# Side-chain swaps in a minibinder against pyridoxamine 5'-phosphate oxidase

The target, pyridoxamine 5'-phosphate oxidase from Thermodesulfobacteriota (possibly one domain of it): MNRKELMALFNNPTRLGTLATADSSGKVDNAVFSALQMVDENTVMMAIGDNRSYANLRENPRAAFVFFHPAPDPYAWQGGRVYMSVVKADESGPVFDQMVGTVRQMAGDRAADNIKAVLTFAIDEVRPLIDSGK

The starting binder, 92 residues long: SEIEEFLKKLGSPLAKAFYNQYKEDSEAKPDPEEVKEVKEKVKGMTPEEIVREMFKYAGEGFFSLIEILSKHTGFSPKKLLKEFFKLMFENQ

Predicted complex (target, then binder):
């Protein structure tokens, strides 16, 4: 799957996904997140609240996002595994303010007021959702 | 359209990603059988309930489905889309 195909599938708004993170000692967490999009072929931007996943990413910038579109046939599920690293975190300033403003217009005050940070990830690697062994 | 104008005027990279998806998705057609099913299911639902049902009908044509359900239910496309974005962006 090339990066343009990845973006179309990743950025489809009904996409489901989980973000895997770990603290500096390697203690893992995995949680559902939806407030992230690919903004170009190599970059994911995410709005995140003050939670354990964000705490982990402050200690360890590596993340894995598995996303999918379920289908009745389990072999027809589309998605991918996106391995990515935080390259920037904005808790204030123009990038943060712009994202908070966007979310306020799209989703209202409650969503916007809950944002602690805007994260920018570089994509390190993409793997198939289901590894066929080939 | 109301969705295009709404997304286009937002200036962030995140909003641009949704606008680009809108442009690509406007040429896609949702599965007609899924459209028929969701139209029956959403009779009498609130905007929030309607968008929760939309998660069950993943695939191409998300923005087209918003427009179809808007016409079917009488709620504006922007109203439905904003309710959907609440699901995406709250409690993150």
């Amino acid at each position: 799957m090339n990066r343009k195909e990845l973006m179309a599938l990743f950025n489809n708004p009904t996409r489901l996904g989980t973000l895997a993170t770990a603290d500096s000692s390697g203690k893992v967490d995995n949680a559902v997140f939806s407030a992230l999009q690919m903004v170009d072929e190599n970059t994911v931007m995410m709005a995140i609240g003050d939670n354990r996943s964000y705490a982990n990413l402050r200690e360890n910038p590596r993340a894995a996002f598995v996303f999918f579109h379920p289908a009745p046939d389990p072999y027809a599920w589309q998605g991918g595994r996106v391995y990515m690293s935080v390259v920037k975190a904005d808790e204030s300033g123009p990038v943060f303010d712009q994202m908070v403003g966007t979310v306020r217009q799209m989703a209202g005050d409650r969503a916007a007021d809950n944002i602690k940070a805007v994260l920018t990830f570089a994509i390190d690697e993409v793997r198939p959702l289901i590894d066929s062994g080939k | 359209s109301e969705i295009e104008e709404f997304l286009k005027k937002l200036g962030s990279p995140l909003a641009k990603a949704f606008y680009n998806q809108y442009k690509e998705d406007s040429e896609a057609k949702p599965d007609p059988e899924e459209v028929k099913e969701v139209k029956e299911k959403v009779k009498g639902m609130t905007p929030e309930e309607i968008v929760r049902e939309m998660f069950k009908y993943a695939g191409e044509g998300f923005f087209s489905l918003i427009e179809i359900l808007s016409k079917h239910t009488g709620f504006s496309p922007k109203k439905l889309l904003k309710e959907f974005f609440k699901l995406m962006f709250e409690n993150q």

The site spans the target's loop at Asn12 to Thr14, its stretch from Phe33 to Val39, and its helical surface from Gln98 to Ala111. Every structure and outcome here is a model's prediction, not an experimental result.

Each mutant is compared with the parent, the best design so far, which changes only where stated. Swapped residues belong to the binder, and the residues they touch belong to the target. Because swaps come together, explanations are inferences.

## 1. Binder positions 58, 62 and 90

Problem: Ala58 grazes Thr14, Phe62 packs against Pro13 and Thr14, and Glu90 meets Ala111. Imagine swapping Ala58 to Lys, Phe62 to Tyr and Glu90 to Tyr. How would affinity compare?

Solution: Predicted affinity is far lower. Lys58 finds no stable partner, Tyr62 keeps only Thr14, and Tyr90 leaves Ala111 to brush Ser34. Thinner packing on the target's loop may contribute.

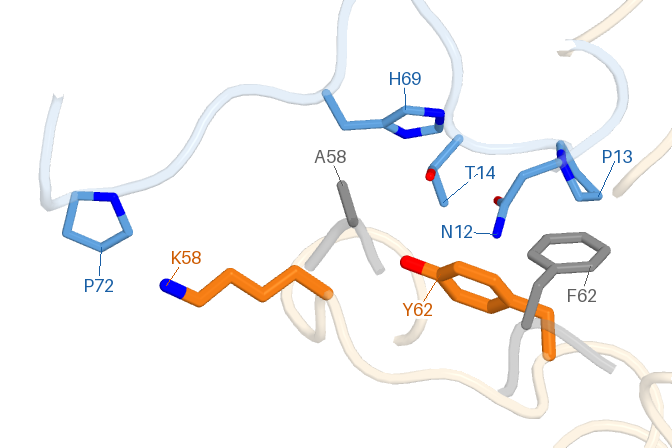
Phe62 to Tyr and Ala58 to Lys near target Pro13 and Thr14, with old side chains gray, new ones orange and target residues blue. Dashes in these pictures mark polar contacts in a single prediction; the text goes by what most predictions agree on, which may be fewer bonds.

## 2. Binder positions 62, 86 and 92

Problem: Phe62 covers Pro13 and Thr14, and Lys86 touches Ala107. Gln92 packs along Phe33 to Ala35 and hydrogen-bonds to Ser34, Ala35, Gly49 and Asn51. Would swapping Phe62 to Tyr, Lys86 to Val and Gln92 to Ile weaken binding?

Solution: Yes, greatly, the model predicts. Tyr62 and Val86 keep their partners, but Ile92 shifts to Asn114 and Ile115, retaining only the backbone bond to Asn51. A hydrocarbon cannot replace glutamine's hydrogen-bonding amide, a likely cost.

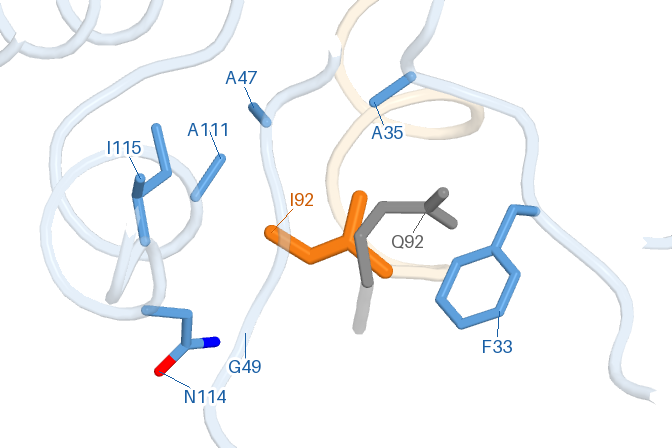
Gln92 to Ile, with target Phe33, Ala35, Asn114 and Ile115.

## 3. Binder positions 18, 63 and 85

Problem: Phe18 touches Pro13, Gln37 and Met106; Phe63 touches Pro13; Phe85 lies on Met106 and Ala107. How does a mutant with Phe18 to Pro, Phe63 to Tyr and Phe85 to Trp stack up?

Solution: It is far behind in predicted binding. Tyr63 and Trp85 hold their contacts, while Pro18 hardly reaches Gln37. Proline removes a broad ring and may also distort the binder's second helix.

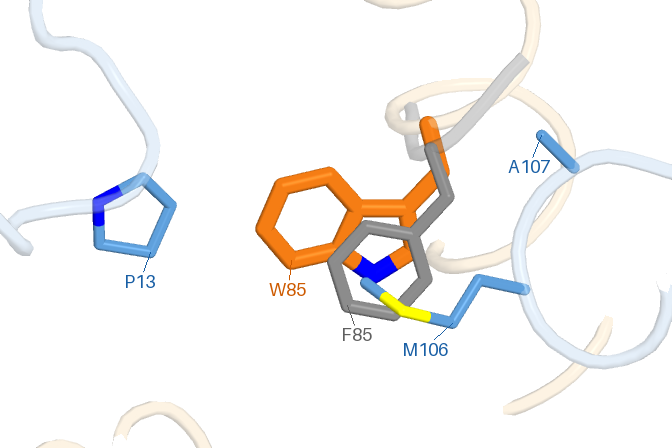
Phe85 to Trp, with target Pro13, Met106 and Ala107.

## 4. Binder positions 21, 85 and 92

Problem: Gln21 bonds to the Ala8 backbone and touches Asn11 and Asn12. Phe85 rests on Met106 and Ala107, and Gln92 has its polar network around Ser34. Picture Gln21 to Tyr, Phe85 to Met and Gln92 to Met. What happens to affinity?

Solution: Computed affinity falls steeply. The model cannot place this mutant reliably, so its contacts are unknown. Removing hydrogen-bonding amides at separate parts of the site is a plausible cause.

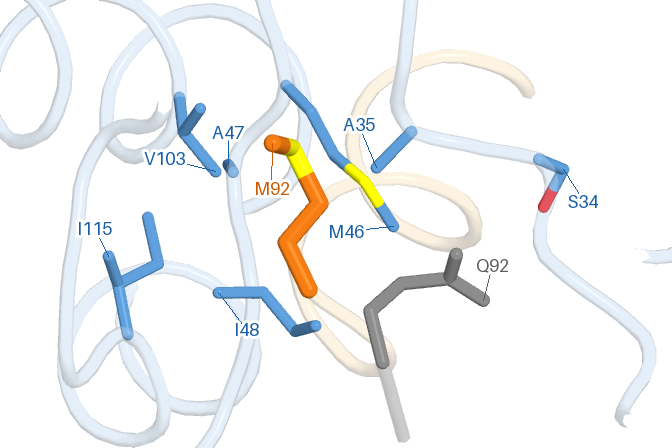
Gln92 to Met, laid onto the parent's pose, near target Ser34, Ala35 and Ala47.

## 5. Binder positions 55, 84 and 87

Problem: Phe55 touches Thr14 and Leu16, Phe84 touches Pro13 and Thr14, and Leu87 skims Ser34. Would a mutant with Phe55 to Met, Phe84 to Thr and Leu87 to Ser bind less well?

Solution: No, it is predicted to bind about as well, and the parent stays. Thr84 only brushes Pro13, and Ser87 still skims Ser34. Met55 covers Pro13 and Thr14, and binder Met88 also reaches that proline, so flexible nonpolar chains may compensate for the lost rings.

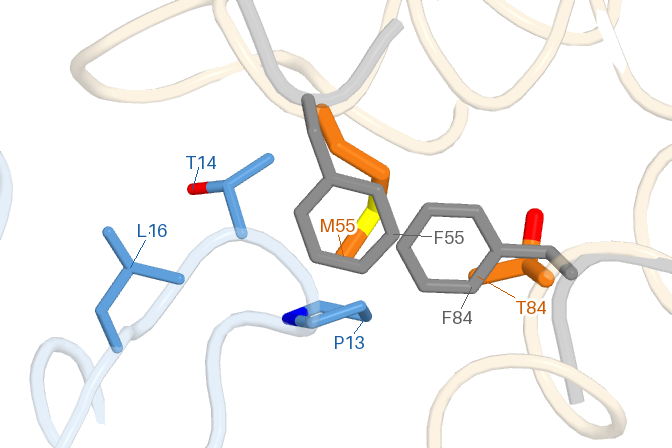
Phe55 to Met and Phe84 to Thr, with target Pro13, Thr14 and Leu16.

## 6. Binder positions 13, 58 and 63

Problem: Binder Pro13 sits on Val39 and Met45, Ala58 grazes Thr14, and Phe63 touches target Pro13. Where do Pro13 to Glu, Ala58 to Leu and Phe63 to Val leave the mutant?

Solution: Far behind the parent in the prediction, with no trustworthy bound structure. Glutamate would bring a charge onto a nonpolar patch, and valine has less reach than phenylalanine, but neither effect is isolated.

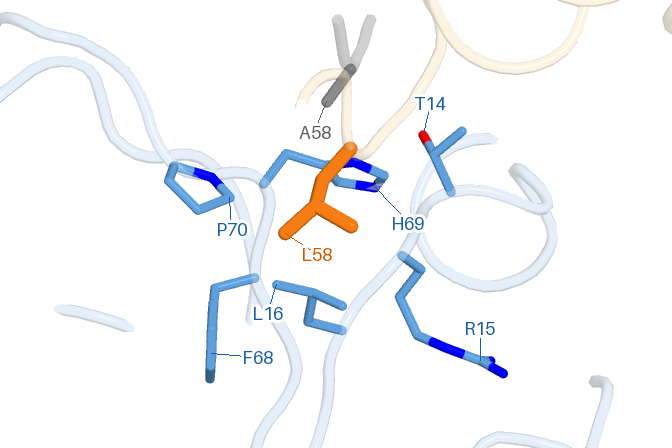
Ala58 to Leu, laid onto the parent's pose, near target Thr14, Leu16 and His69.

## 7. Binder positions 15, 89 and 90

Problem: Ala15 skims Thr102, Phe89 nestles among Ala35, Val103, Met106 and Ala107, and Glu90 meets Ala111. Imagine Ala15 to Glu, Phe89 to Arg and Glu90 to Thr. How would affinity compare?

Solution: It is expected to be much lower, and the mutant's placement is uncertain. Arg89 is a natural suspect, since this hydrophobic pocket offers little to offset a buried charge.

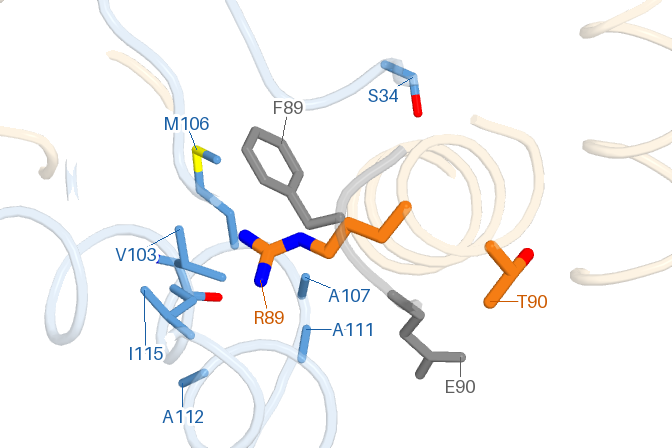
Phe89 to Arg and Glu90 to Thr, laid onto the parent's pose, near target Val103, Met106, Ala107 and Ala111.

## 8. Binder positions 59, 62 and 82

Problem: Gly59 bonds through its backbone to Asn12, Phe62 covers Pro13 and Thr14, and Lys82 skims Gln105 to Ala107. Would Gly59 to Ala, Phe62 to Ile and Lys82 to Leu weaken binding?

Solution: Yes, by a wide predicted margin. Ala59 keeps its bond and adds Thr14 and His69, Ile62 keeps its partners, and Leu82 meets Met106. However, binder Phe55 loses Thr14 and Leu16, and binder Phe89 loses Val103. The added methyl at 59 may disturb a closely fitted loop.

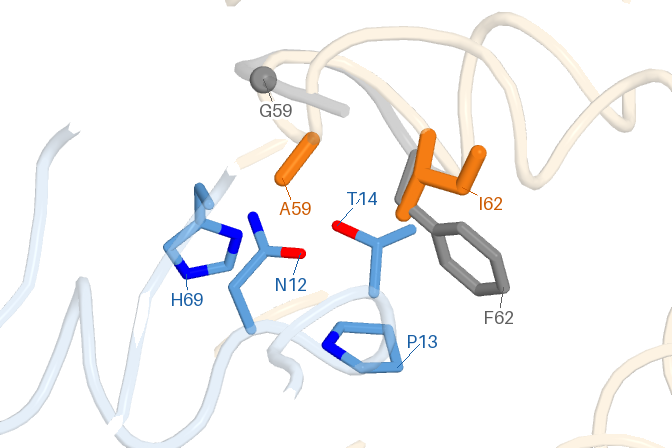
Phe62 to Ile and Gly59 to Ala, with target Asn12, Pro13, Thr14 and His69.

## 9. Binder positions 11, 12 and 24

Problem: Gly11 makes a backbone bond to Gln98, Ser12 touches Gln98 and bonds to Thr102, and Glu24 grazes Ala8. How does a mutant with Gly11 to Asp, Ser12 to Gly and Glu24 to Leu stack up?

Solution: It is ahead in predicted binding and becomes the parent, carrying all three swaps forward. Asp11 packs against Gln98 and its backbone bonds to Thr102, while Gly12 and Leu24 make only glancing contact. Moving the glycine may let this binder loop settle better against the target's helix.

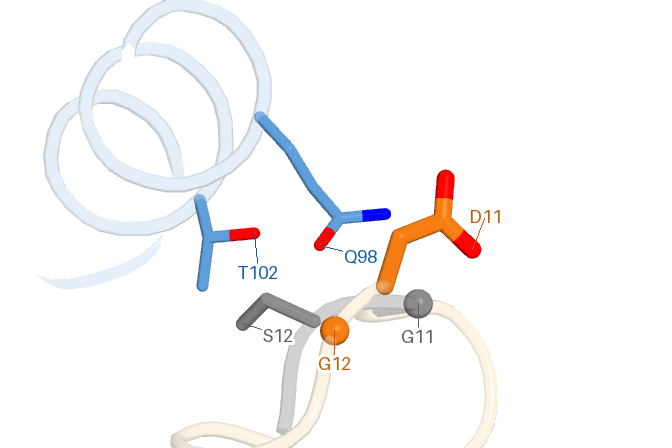
Gly11 to Asp and Ser12 to Gly, with target Gln98 and Thr102.

## 10. Binder positions 10, 17 and 92

Problem: Leu10 lies on Gln105 and Met106, Ala17 skims Asn11, Gln37 and Met38, and Gln92 bonds around Ser34. Picture Leu10 to His, Ala17 to Met and Gln92 to Leu. What happens to affinity?

Solution: Modelled affinity drops sharply. His10 keeps its partners and Met17 presses on Asn11 and Gln37, but binder Gln21 loses its bond to Ala8. Leu92 moves to Ala47, Asn114 and Ile115, bonding only to Asn51. New packing apparently fails to repay lost hydrogen bonds.

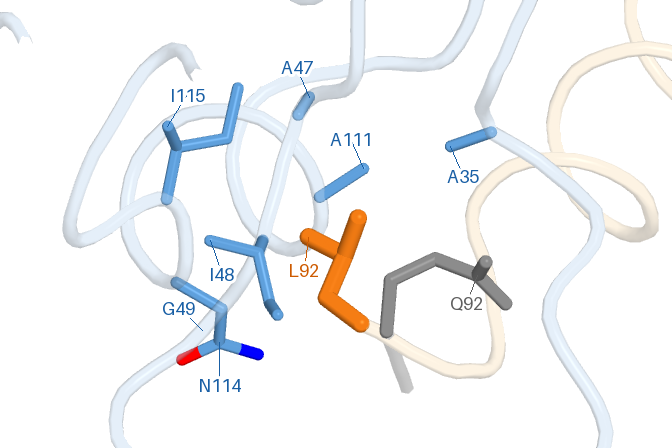
Gln92 to Leu, with target Ala35, Ala47, Asn114 and Ile115.

## 11. Binder positions 6, 18 and 90

Problem: Phe6 brushes Gln105 and Met106, Phe18 touches Gln37 and Met106, and Glu90 meets Ala111. Would a mutant with Phe6 to Met, Phe18 to Met and Glu90 to Met bind less well?

Solution: Yes, far less well by prediction. Met6 and Met90 have no lasting contact, and Met18 only grazes Pro13 and Gln37. A flexible chain may fill position 18 less effectively than a flat ring.

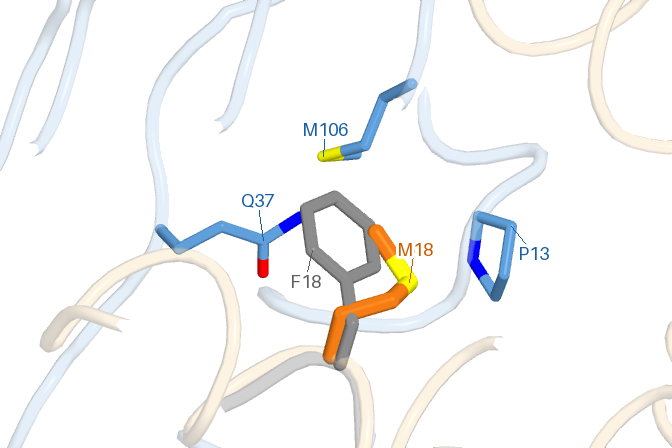
Phe18 to Met, with target Pro13, Gln37 and Met106.

## 12. Binder positions 10, 18 and 86

Problem: Leu10 touches Gln105 and Met106, Phe18 touches Gln37 and Met106, and Lys86 touches Ala107. Where do Leu10 to Val, Phe18 to Trp and Lys86 to Leu leave the mutant?

Solution: Behind the parent in computed binding. Val10 adds Thr102, Trp18 adds Pro13, and Leu86 shifts to Arg110. Meanwhile binder Gly59 loses its bond to Asn12, so the larger ring may be nudging the interface out of place.

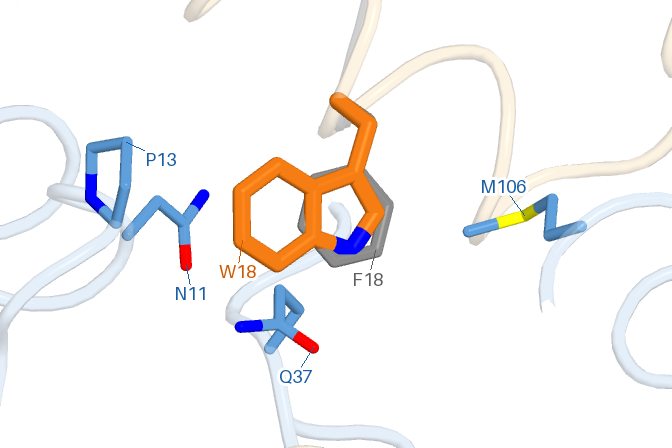
Phe18 to Trp, with target Asn11, Pro13, Gln37 and Met106.

## 13. Binder positions 14, 17 and 67

Problem: Leu14 packs against Gln37 and Met99, Ala17 skims Asn11, Gln37 and Met38, and Glu67 has no regular partner. Imagine Leu14 to Ala, Ala17 to Phe and Glu67 to Leu. How would affinity compare?

Solution: Predicted affinity is much lower. Ala14 hardly reaches its partners, and Leu67 stays clear of the target. Phe17 spreads over Met7, Asn11, Met38 and Val39, while binder Gln21 again loses its Ala8 bond. As with methionine, bulk at 17 may displace that glutamine.

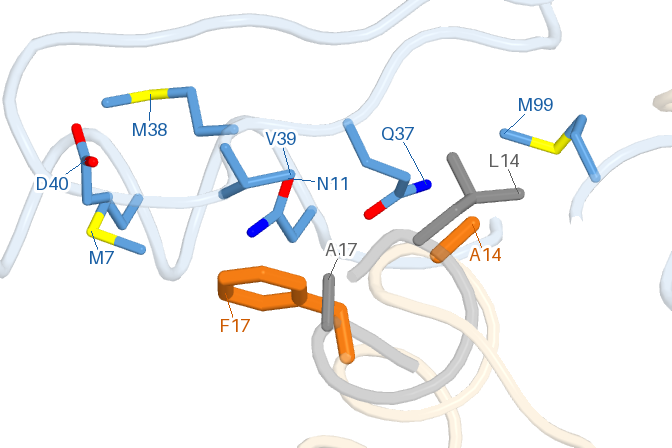
Ala17 to Phe and Leu14 to Ala, with target Met7, Asn11, Gln37 and Met99.

## 14. Binder positions 18, 25 and 84

Problem: Phe18 touches Gln37 and Met106, Asp25 has no regular partner, and Phe84 covers Pro13 and Thr14. Would Phe18 to Tyr, Asp25 to Gln and Phe84 to Tyr weaken binding?

Solution: No, predicted binding improves, and all three swaps pass into the new parent. Tyr18 rests on Gln37, and Gln25 brushes Ala8, Asn12 and Pro13. Tyr84 packs against Pro13 and bonds to its backbone, while binder Leu14, Ala17 and Leu24 gain packing. Adding a hydrogen bond without giving up a ring plausibly helps.

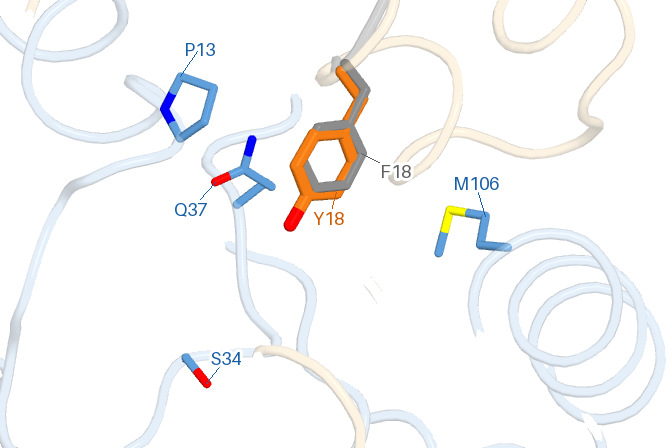
Phe18 to Tyr, with target Pro13, Ser34, Gln37 and Met106.

## 15. Binder positions 18, 21 and 84

Problem: Tyr18 rests on Gln37, Gln21 bonds to Ala8 and touches Asn11 and Asn12, and Tyr84 bonds to Pro13. How does a mutant with Tyr18 to Leu, Gln21 to Leu and Tyr84 to Phe stack up?

Solution: It trails in the prediction. Leu18 makes only light contact, Leu21 touches Ala8 and Asn11, and Phe84 covers Pro13 and Thr14. Neither of the latter side chains can bond to the target's backbone, which probably contributes.

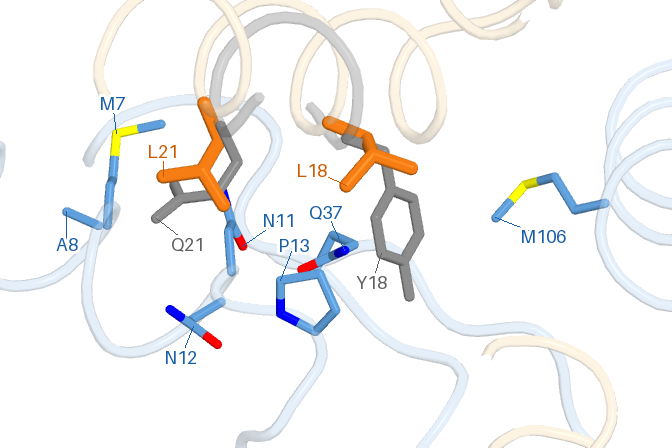
Gln21 to Leu and Tyr18 to Leu, with target Ala8, Asn11, Pro13 and Gln37.

## 16. Binder positions 24, 62 and 92

Problem: Leu24 sits on Ala8, Phe62 covers Pro13 and Thr14, and Gln92 bonds around Ser34. Picture Leu24 to Ile, Phe62 to Ile and Gln92 to Arg. What happens to affinity?

Solution: Expected affinity is lower. Ile24 loses Ala8, Ile62 keeps its partners, and Arg92 retains only packing against Phe33. Arginine is polar, but its length and shape seem unsuited to glutamine's network.

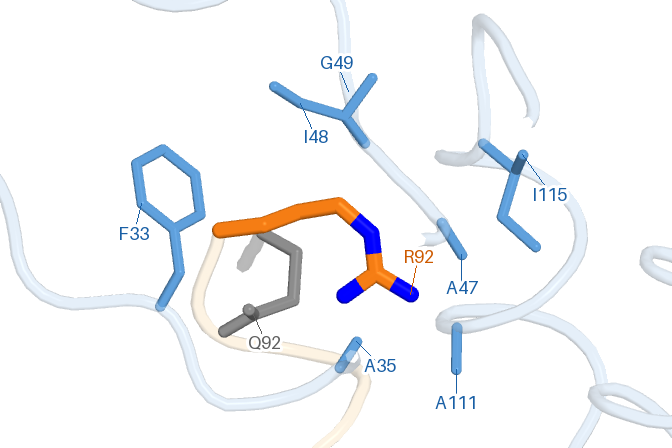
Gln92 to Arg, with target Phe33, Ala35 and Gly49.

## 17. Binder positions 10, 84 and 87

Problem: Leu10 touches Gln105 and Met106, Tyr84 bonds to Pro13, and Leu87 skims Ser34. Would a mutant with Leu10 to Tyr, Tyr84 to Ala and Leu87 to Arg bind less well?

Solution: Yes, according to the model. Tyr10 keeps its partners, but Ala84 and Arg87 make no lasting contact, and binder Phe89 loses Met106. Giving up Tyr84's bond may matter, though small Thr84 was tolerated among different swaps.

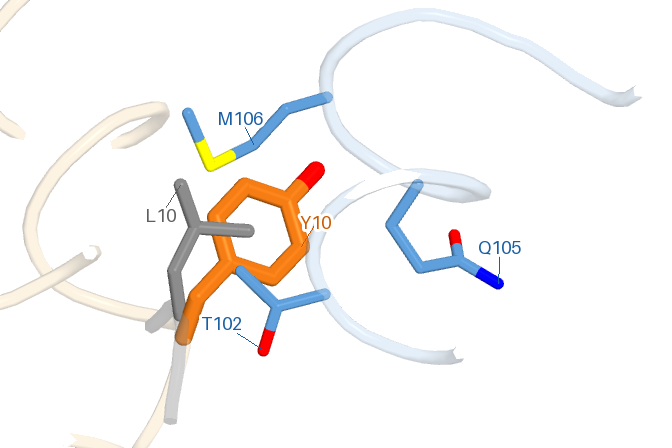
Leu10 to Tyr, with target Thr102, Gln105 and Met106.

## 18. Binder positions 10, 25 and 90

Problem: Leu10 touches Gln105 and Met106, Gln25 brushes Ala8, Asn12 and Pro13, and Glu90 meets Ala111. Where do Leu10 to Ala, Gln25 to His and Glu90 to Arg leave the mutant?

Solution: Behind on predicted binding. Ala10 keeps only Met106, His25 just grazes Asn12, and Arg90 loses Ala111. Reduced coverage of the target's helical surface is a possible reason.

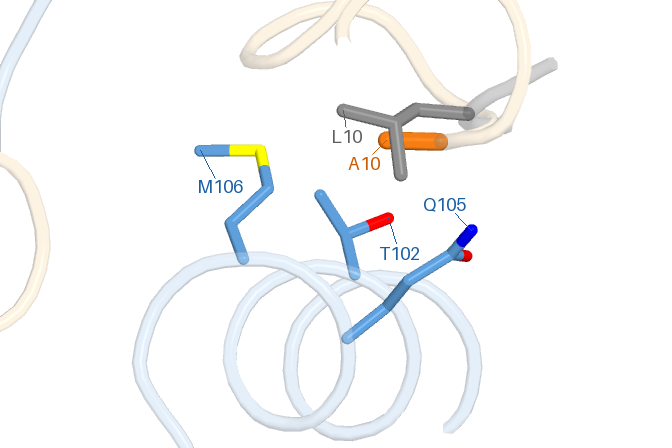
Leu10 to Ala, with target Thr102, Gln105 and Met106.

## 19. Binder positions 12, 15 and 92

Problem: Gly12 skims Gln98, Ala15 skims Thr102, and Gln92 bonds around Ser34. Imagine Gly12 to Asn, Ala15 to Asn and Gln92 to His. How would affinity compare?

Solution: Computed affinity is far lower. Asn12 on the binder bonds to Thr102, and Asn15 touches Thr102 and Met106, but binder Asp11 loses its Thr102 bond. His92 keeps Phe33 and trades the old network for a bond to the Val32 backbone. The new contacts apparently do not offset these losses.

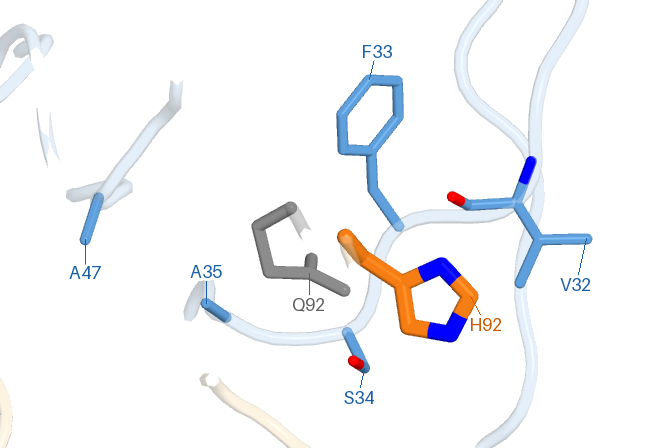
Gln92 to His, with target Val32, Phe33, Ser34 and Ala35.

## The resulting design

The best design is mutant 14: SEIEEFLKKLDGPLAKAYYNQYKLQSEAKPDPEEVKEVKEKVKGMTPEEIVREMFKYAGEGFFSLIEILSKHTGFSPKKLLKEYFKLMFENQ

It carries Gly11 to Asp, Ser12 to Gly, Phe18 to Tyr, Glu24 to Leu, Asp25 to Gln and Phe84 to Tyr. It is predicted to bind far better than the start, with a confidently modelled interface.

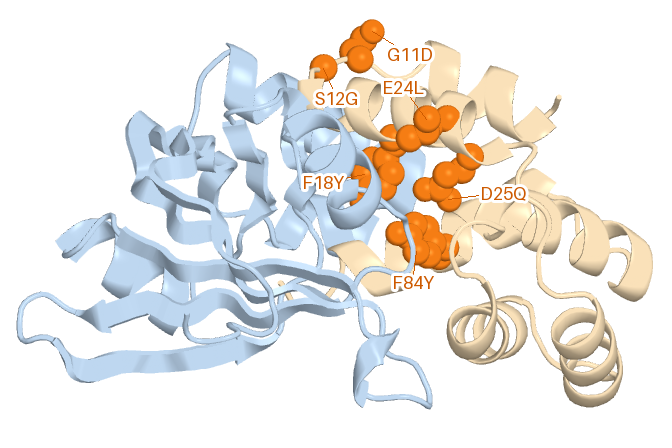
The final complex, with the target pale blue, the binder pale orange and side chains that differ from the start as orange spheres.

## What does this target want from a binder?

The predictions favor nonpolar packing combined with well-placed hydrogen bonds, though no swap is tested alone. On the binder, that means Phe62 and Phe63 against the target's Pro13 loop, Phe85 and Phe89 around target Met106, and Leu10, Pro13 and Leu14 on nearby surfaces. Position 18 does best with a single aromatic ring beside target Gln37.

The favored polar links run from binder Gln92 to the target's Ser34 region, and from binder Gln21 and Tyr84 to the backbones of target Ala8 and Pro13. The binder's Asp11–Gly12 loop suits target Gln98 and Thr102, and Gly59 suits target Asn12.

The predictions argue against charge at binder positions 13 and 89, bulk at 17, and replacing Leu10, Glu90 or Gln92. Extra contacts tend not to pay when they displace existing hydrogen bonds.